# Antibody contacts on a biotin-lipoyl-like domain

The binder covered a surface of acidic side chains, exposed aromatics and loop backbone on a Bacillaceae membrane fusion protein containing a biotin-lipoyl-like domain. All structures and binding outcomes were computed, not measured.

Target, possibly a single domain of the protein: MYFDVVLSPFYGEIERVSIKGESRIYEWEPLFTIKTADGMVKTIQTGISGEIQSLEVQEGDQVIPGMVLAYVKEDLFATGTE

Starting antibody Fv: VH: QVQLQQSDAELVKPGASVKISCKASGYDFTRIAIHWVKQKPEQGLEWIGYIQAVLDTIKYNEKFKGKATLTADKSSSTAYMQLNSLTSEDSAVYFCKMGSRFYWGQGTTLTVSS VL: DIVMTQSQKFMSTSLGNRVSVTCKASQNIYNRVAWFQQKPGQSPKTLIYSASNRFSGVPDRFTGSGSGTDFTLTINNVQSEDLAEYFCQQSYSPTLTFGGGTKLEIK

In silico complex, binder last:
């Protein structure tokens, strides 16, 4: 069973978590916001659709680039027949 | 099977508008966005935008704002792209694609001829 | 926008050889790259997604590698049907961008 990940592209603090564990996400849906050290708020989106398998962070958590924010069970569009 | 079936080639005059369709089958149309891409032989592939029908969200490449209008009809699983104020620079093959990484439609050739 | 650069526009090889098509991103995009094959007169077909995952039905002689900014599509045991143009694409940003393409010629 293949999972993909939602990664942080930034250093900062999780400001908002817009998704719940075991919920469905859609391609390019806003998933998180991160407040960076310069005070900017950055929106985290992904080109993956599927169901959240586990949510690895909560509001207030510190994050770094490459940190996994969530694991996603990706929709099986790639096989079409399986 | 996943399939994106695009409407037939178009030959149109400058200044006209055209609406290209992309009918999806073999998957749940609402699960993933439909992207549109322009291809000219000498200019490569150029992303136009996407529409996510469930969220009613649309994103355009800045170069195509005002040129392209994306819509979708969930009941028929069909995405549309309207191109306005056509010029010879709009002559190209236009593809719809399922999501950012997956299937492509067969392409619709648009020829704008004076 | 994230610029995807394929520095070689043309490559030539013989049947059975190995070729490598390269693609460089203007910023770290982790593994968010796909590779497409487009044969003359046809629509693109996905070969590789997420840098190294083969799409359904793609022969195992196609492999993808790399992460960060440098990505490679390798074709082992080149066959005559591999005559095509190969594009990389990033999907790290919702504003999708494509490499300029690399045309593979046989012989």
């Amino acid at each position: 069973m293949y999972f993909d990940v939602v990664l942080s592209p930034f250093y900062g603090e999780i400001e908002r978590v817009s998704i719940k564990g075991e919920s469905r996400i859609y391609e390019w849906e806003p998933l998180f916001t991160i407040k960076t050290a310069d005070g900017m708020v950055k929106t985290i989106q992904t080109g993956i659709s599927g169901e959240i398998q586990s949510l690895e962070v909560q509001e207030g958590d510190q994050v770094i680039p490459g940190m996994v924010l969530a694991y996603v069970k990706e929709d099986l569009f790639a096989t079409g027949t399986e | 099977q996943v399939q994106l079936q695009q409407s037939d080639a178009e030959l149109v005059k400058p200044g006209a508008s055209v609406k290209i369709s992309c009918k999806a089958s073999g998957y749940d149309f609402t699960r993933i966005a439909i992207h549109w891409v322009k291809q000219k032989p000498e200019q490569g592939l150029e992303w136009i935008g996407y529409i996510q029908a469930v969220l009613d969200t649309i994103k355009y490449n800045e170069k195509f704002k005002g040129k392209a209008t994306l819509t979708a009809d969930k009941s028929s699983s069909t995405a549309y792209m309207q191109l306005n104020s056509l010029t010879s620079e709009d002559s190209a093959v236009y593809f719809c694609k399922m999501g950012s990484r997956f299937y492509w439609g067969q392409g619709t050739t648009l020829t704008v001829s004076s | 926008d994230i610029v995807m650069t394929q520095s070689q526009k043309f490559m030539s090889t013989s049947l059975g050889n190995r070729v490598s098509v390269t693609c460089k991103a203007s910023q770290n995009i982790y593994n968010r790259v796909a590779w497409f094959q487009q044969k003359p007169g046809q629509s693109p077909k996905t070969l590789i997604y997420s840098a190294s995952n083969r799409f359904s039905g793609v022969p195992d002689r196609f492999t993808g590698s790399g992460s960060g900014t440098d990505f490679t599509l390798t074709i082992n045991n080149v066959q005559s049907e591999d005559l095509a143009e190969y594009f990389c694409q990033q999907s790290y940003s919702p504003t999708l961008t494509f490499g300029g393409g690399t045309k593979l010629e046989i012989k």

HC and LC mark the antibody's heavy and light chains, each numbered sequentially; unprefixed residues belong to the target. Each step modified the current lead, initially the starting Fv, and was compared with it. Substitutions were carried forward only where stated.

## The acidic patches and W28

HC A33->H/HC S100->H/HC R101->Q greatly weakened predicted binding. HC A33 in CDR-H1 and HC S100 in CDR-H3 had hydrogen-bonded to E27, while HC R101 formed a salt bridge with E74. The variant could not be placed reliably; crowding around E27 and the lost charge were both plausible causes.

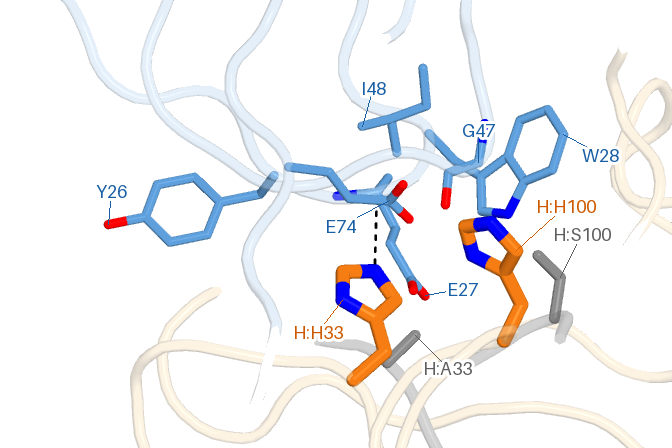
HC S100->H and HC A33->H near E27, W28 and E74, with old side chains gray, new ones orange and target residues blue. In every panel, a dashed line is a polar contact in that particular model; the text follows the consensus of the predictions, so the two can differ.

With LC Y30->V/LC R32->N/LC Y92->M, the complex was likely looser. In CDR-L1, LC Y30 had rested against L7 and G66, and LC R32 had paired with D4; LC Y92 only grazed the target. No dependable arrangement emerged, perhaps because both the ring and the charge were gone.

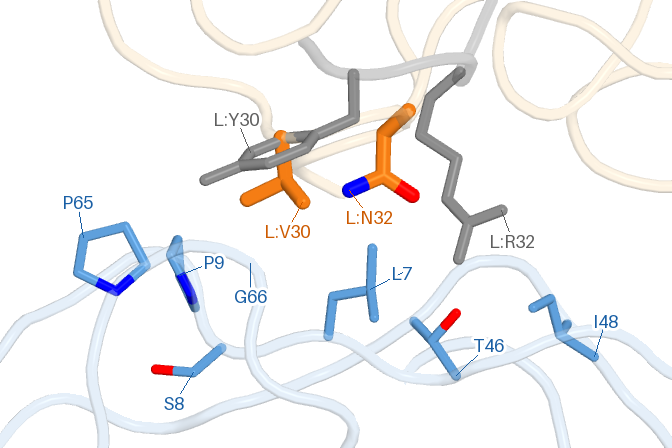
LC Y30->V and LC R32->N near L7, P9 and G66.

For the LC P94->S variant, predicted binding strength persisted. Serine lay against W28 as proline had, so this CDR-L3 contact apparently did not require the ring, although HC A33 lost its bond to E27.

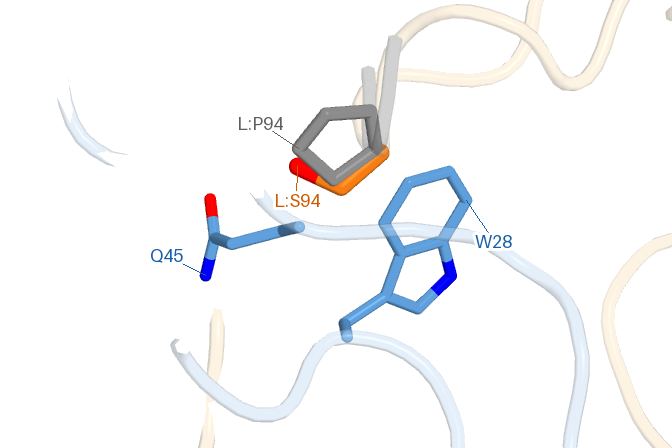
LC P94->S beside W28 and Q45.

Next door, LC S93->N kept modelled binding steady. Both small polar residues merely brushed W28, and LC Y30 lost its G66 contacts without evident cost.

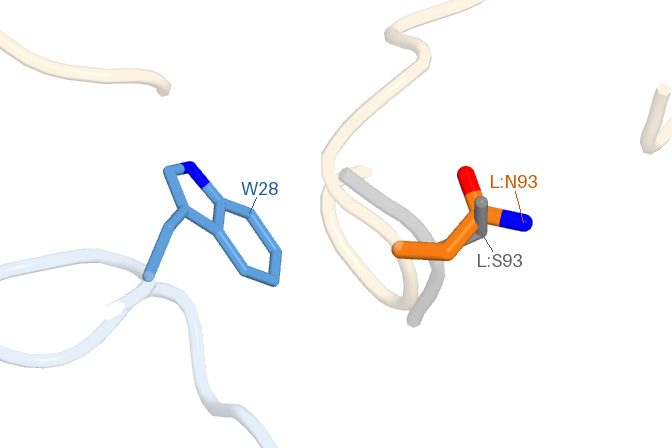
LC S93->N beside W28.

HC L55->V/LC Y30->L/LC R32->K underperformed the current lead in prediction. In CDR-H2, the shorter HC V55 kept Y26 but lost E29. LC L30 made no lasting contact, and LC K32 retained the D4 salt bridge without arginine's bond to the V5 backbone. HC S100 also released E27, so no single loss could be blamed.

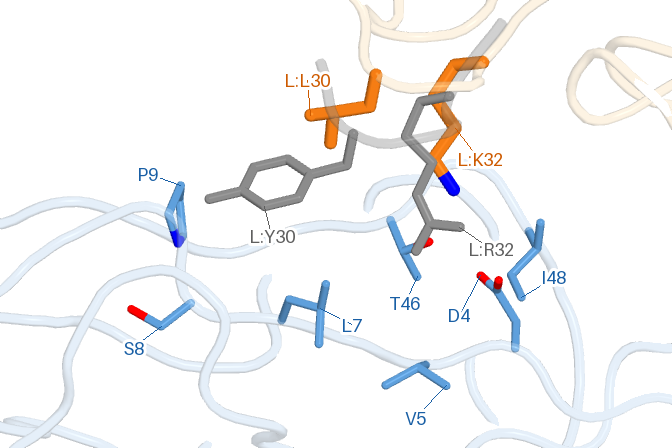
LC R32->K and LC Y30->L near D4, V5 and L7.

## CDR-H3 and the E27 loop

HC G99->N/HC F102->L had essentially no effect on predicted binding. HC N99 stayed at the fringe of E27, while HC L102 exchanged phenylalanine's F77 and A78 contacts for L76 and F77. Gains and losses elsewhere may have balanced.

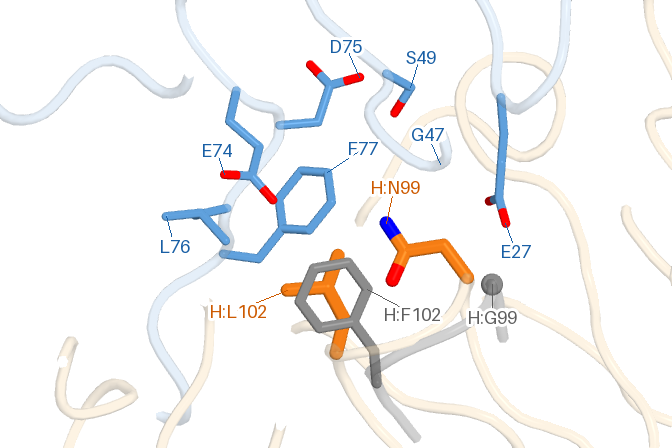
HC F102->L and HC G99->N near E27, L76 and F77.

The complex bearing HC R101->K was likely about as tight as the current lead's. Lysine preserved the E74 salt bridge, suggesting that either positive side chain could serve.

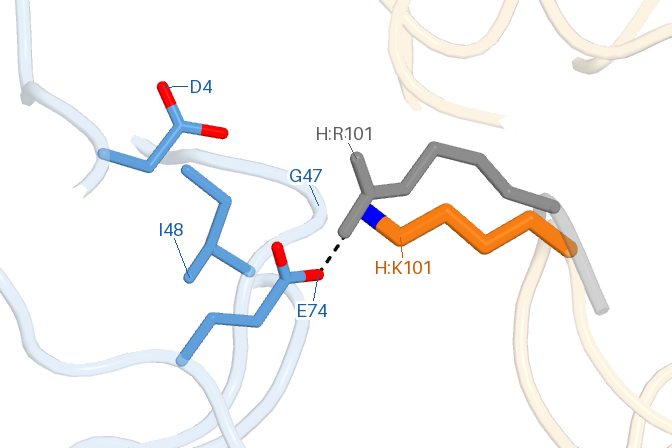
HC R101->K near E74 and G47.

For the HC A33->Y variant, predicted binding strength shrank sharply. Alanine had bonded to E27 through its backbone; with tyrosine, no reliable complex emerged. Tyrosine can offer the same backbone bond, so bulk was the likely problem, as it may have been with histidine.

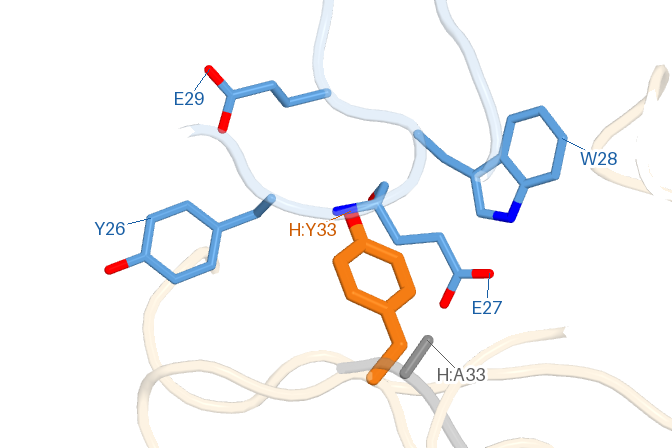
HC A33->Y beside Y26, E27 and W28.

## CDR-L3 and the wider interface

LC Y92->L raised predicted binding and gave a new lead. Tyrosine had skimmed P9 and W28, whereas leucine skimmed only W28. The contacts did not explain the gain.

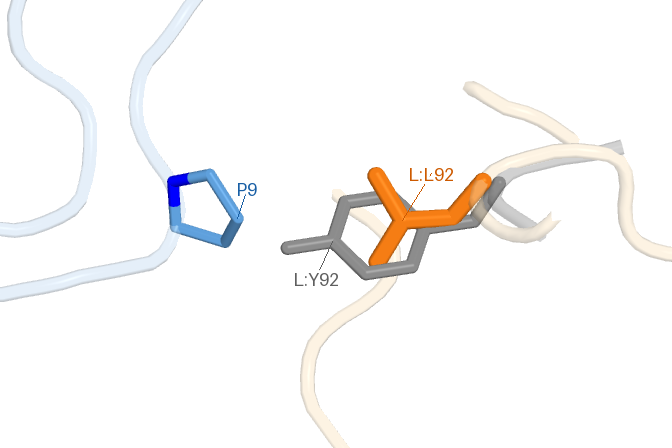
LC Y92->L near P9.

HC L55->I/LC R32->G/LC L92->N fell far short of the current lead in prediction. HC I55 lost E29, LC N92 remained peripheral, and glycine left no side chain to reach D4 or V5. The antibody shifted, taking HC Y27 and HC I32 off F77. The missing salt bridge was a plausible but unisolated cause.

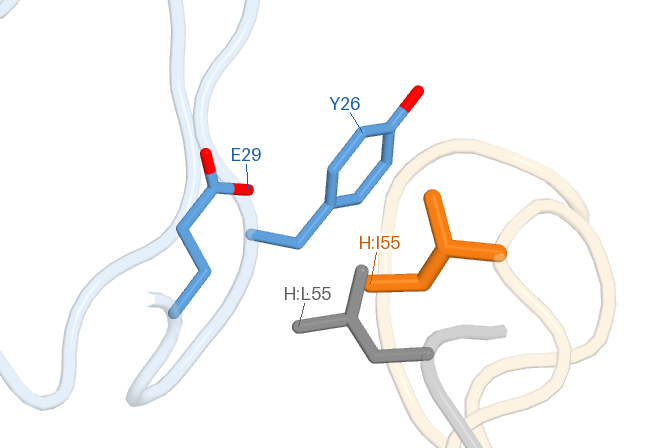
HC L55->I beside Y26 and E29.

HC I32->L/HC Y103->S/LC S50->N improved predicted binding, and all three were carried forward. HC L32 preserved contact with E27 and F77, while HC S103 gave up tyrosine's bond to the F77 backbone. In CDR-L2, the longer amide of LC N50 turned a glancing D4 contact into a hydrogen bond. HC R31 also gained a backbone bond to E27, and HC H35 settled against W28. The benefit belonged to the set.

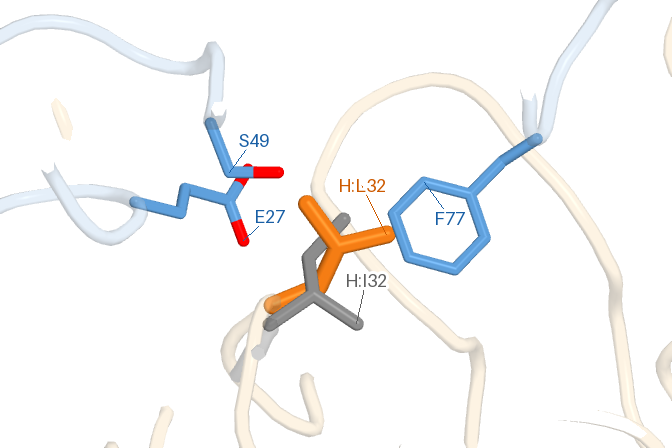
HC I32->L near E27, S49 and F77.

## CDR-H1 and the target's C-terminal stretch

With HC T30->Y/HC L32->T/HC R101->H, the complex was likely much looser. HC Y30, like threonine before it, hardly reached Y26, and the smaller HC T32 lost F77. Histidine, usually neutral, reduced the E74 salt bridge to a hydrogen bond. The binder moved, and HC H35 parted from W28.

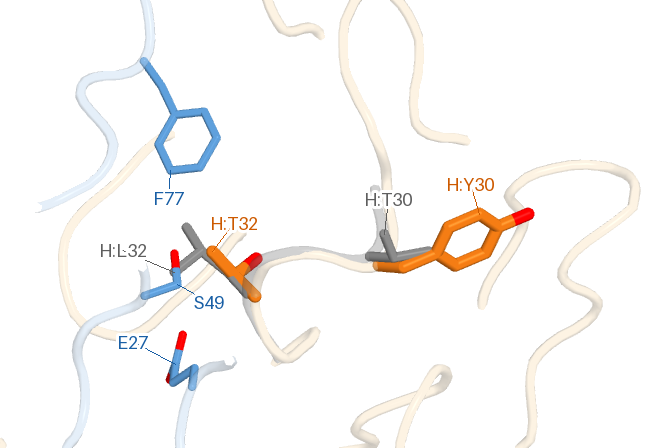
HC L32->T and HC T30->Y near E27, S49 and F77.

For the HC R31->K variant, predicted binding strength held. Lysine reproduced the D75 salt bridge and E27 backbone bond, and likewise sat near the positive R24. Charge seemed to matter more than arginine's shape.

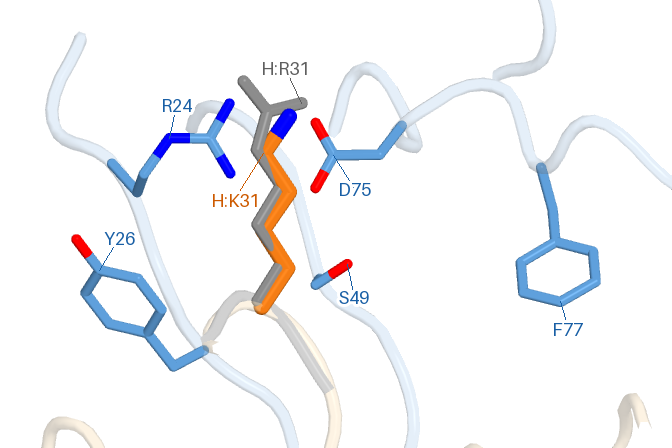
HC R31->K near R24 and D75.

HC R31->Q/LC L96->W lowered predicted binding substantially. Neutral glutamine hydrogen-bonded to R24 and leaned on Y26 but abandoned D75. LC W96, like leucine, scarcely met W28. The antibody shifted and HC S100 lost E27. Relieving repulsion from R24 was apparently insufficient, though tryptophan's bulk may also have hurt.

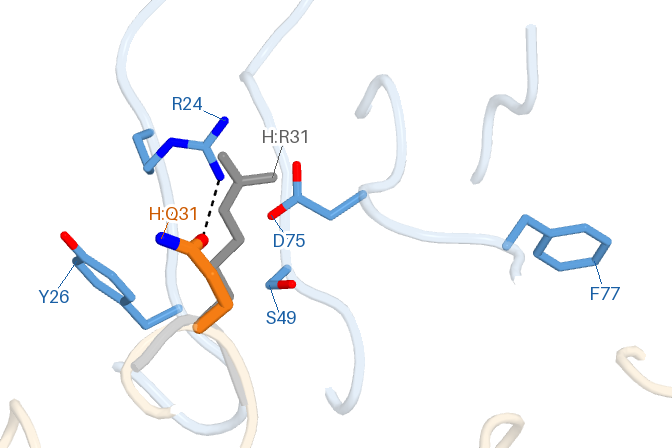
HC R31->Q near R24, Y26 and D75.

LC F55->V/LC S56->Y/LC P94->L trailed the current lead by a wide predicted margin. In CDR-L2, LC V55 met T79 instead of A78, and the larger LC Y56 reached E82. LC L94 still contacted W28, but HC H35 no longer packed there. The contacts offered no clear explanation for so large a drop.

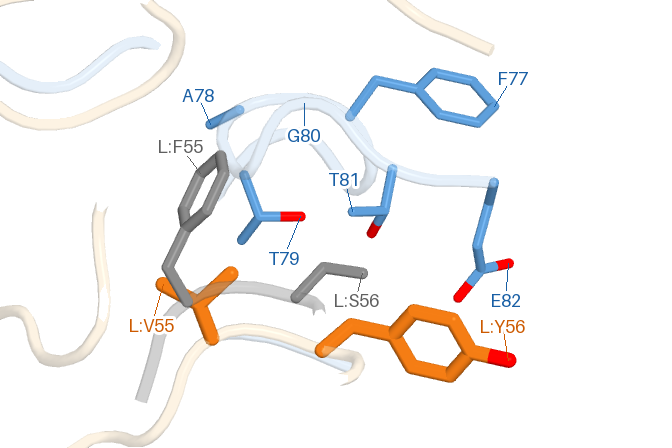
LC S56->Y and LC F55->V near A78, T79 and E82.

HC R31->F/HC H35->M/HC V54->F severely weakened predicted binding, leaving no trustworthy placement. The set removed the charge facing D75 and the ring that hydrogen-bonded to W28, and added bulk beside Y26. Any of these could have contributed.

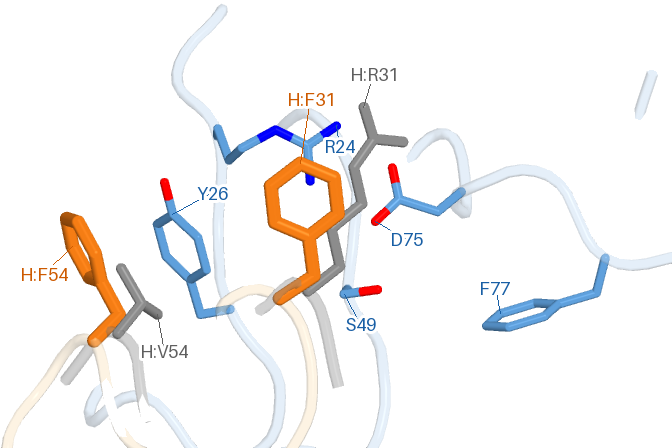
HC R31->F and HC V54->F near R24, Y26 and D75.

## The nonpolar patches at F77 and P9

The complex bearing HC S103->Y/LC Y30->F was likely tighter, and this variant became the current lead. The restored HC Y103 packed against F77, where serine had made no stable contact. LC F30 gave up the hydroxyl's bond to G66 but added P9 and P65 to its L7 and G66 contacts. Both rings plausibly suited these nonpolar surfaces, though neither was tested alone. HC R101 also gained a bond to the G47 backbone.

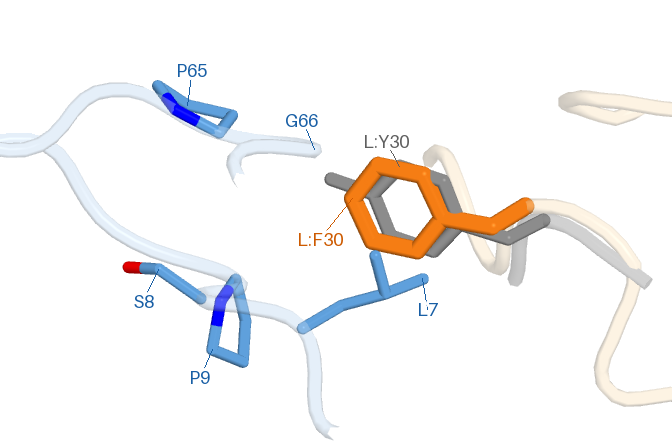
LC Y30->F among L7, P9, P65 and G66.

For the LC L92->I variant, predicted binding strength was about unchanged. Both isomers only skirted W28 and Q45, suggesting that branching mattered little there. Leucine stayed.

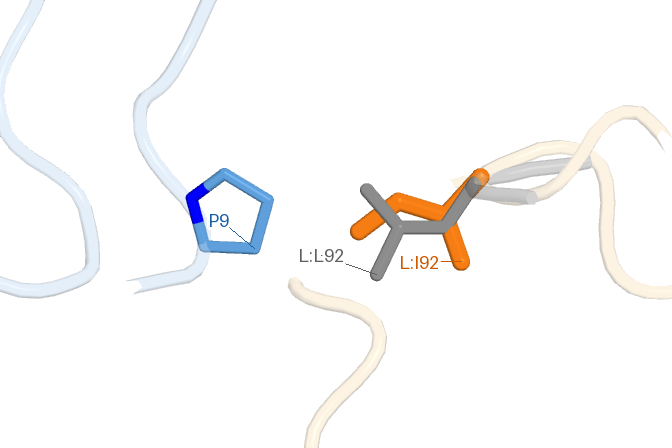
LC L92->I near P9.

## What the target wants from a binder

The best design carried HC I32->L/LC Y30->F/LC S50->N/LC Y92->L and was predicted to bind far better than the starting Fv, with a confidently modelled interface.

Final sequence: VH: QVQLQQSDAELVKPGASVKISCKASGYDFTRLAIHWVKQKPEQGLEWIGYIQAVLDTIKYNEKFKGKATLTADKSSSTAYMQLNSLTSEDSAVYFCKMGSRFYWGQGTTLTVSS VL: DIVMTQSQKFMSTSLGNRVSVTCKASQNIFNRVAWFQQKPGQSPKTLIYNASNRFSGVPDRFTGSGSGTDFTLTINNVQSEDLAEYFCQQSLSPTLTFGGGTKLEIK

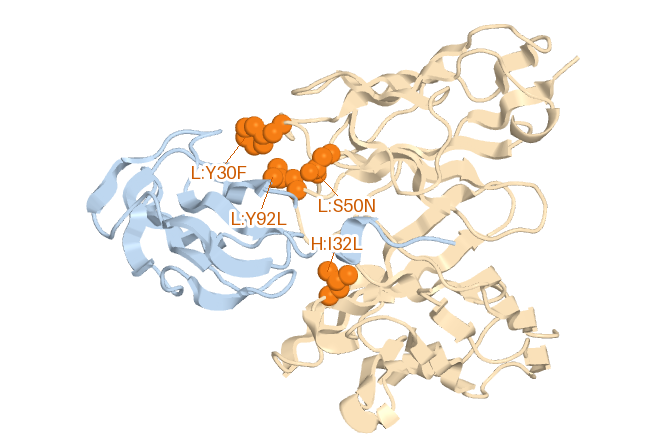
The final complex, with the target pale blue, the binder pale orange and side chains differing from the start as orange spheres.

The predictions favored positive side chains facing the target's acids: arginine or lysine at HC 31 for D75 and HC 101 for E74, and arginine at LC 32 for D4, supported by asparagine at LC 50. Around E27, they favored small residues, namely HC A33 and HC S100.

Nonpolar contact in the best model came from HC Y27 and HC Y103 on F77; HC H35, HC Y50 and LC P94 on W28; HC V54 and HC L55 on Y26; and LC F30 on the L7 and P9 patch. Leucine or isoleucine suited the peripheral LC 92.

The clearest thing to avoid was bulk at HC 33. Neutralizing the salt-bridging residues or replacing the LC 30 ring with an aliphatic side chain also went with weaker predicted binding, although that evidence came only from combined substitutions.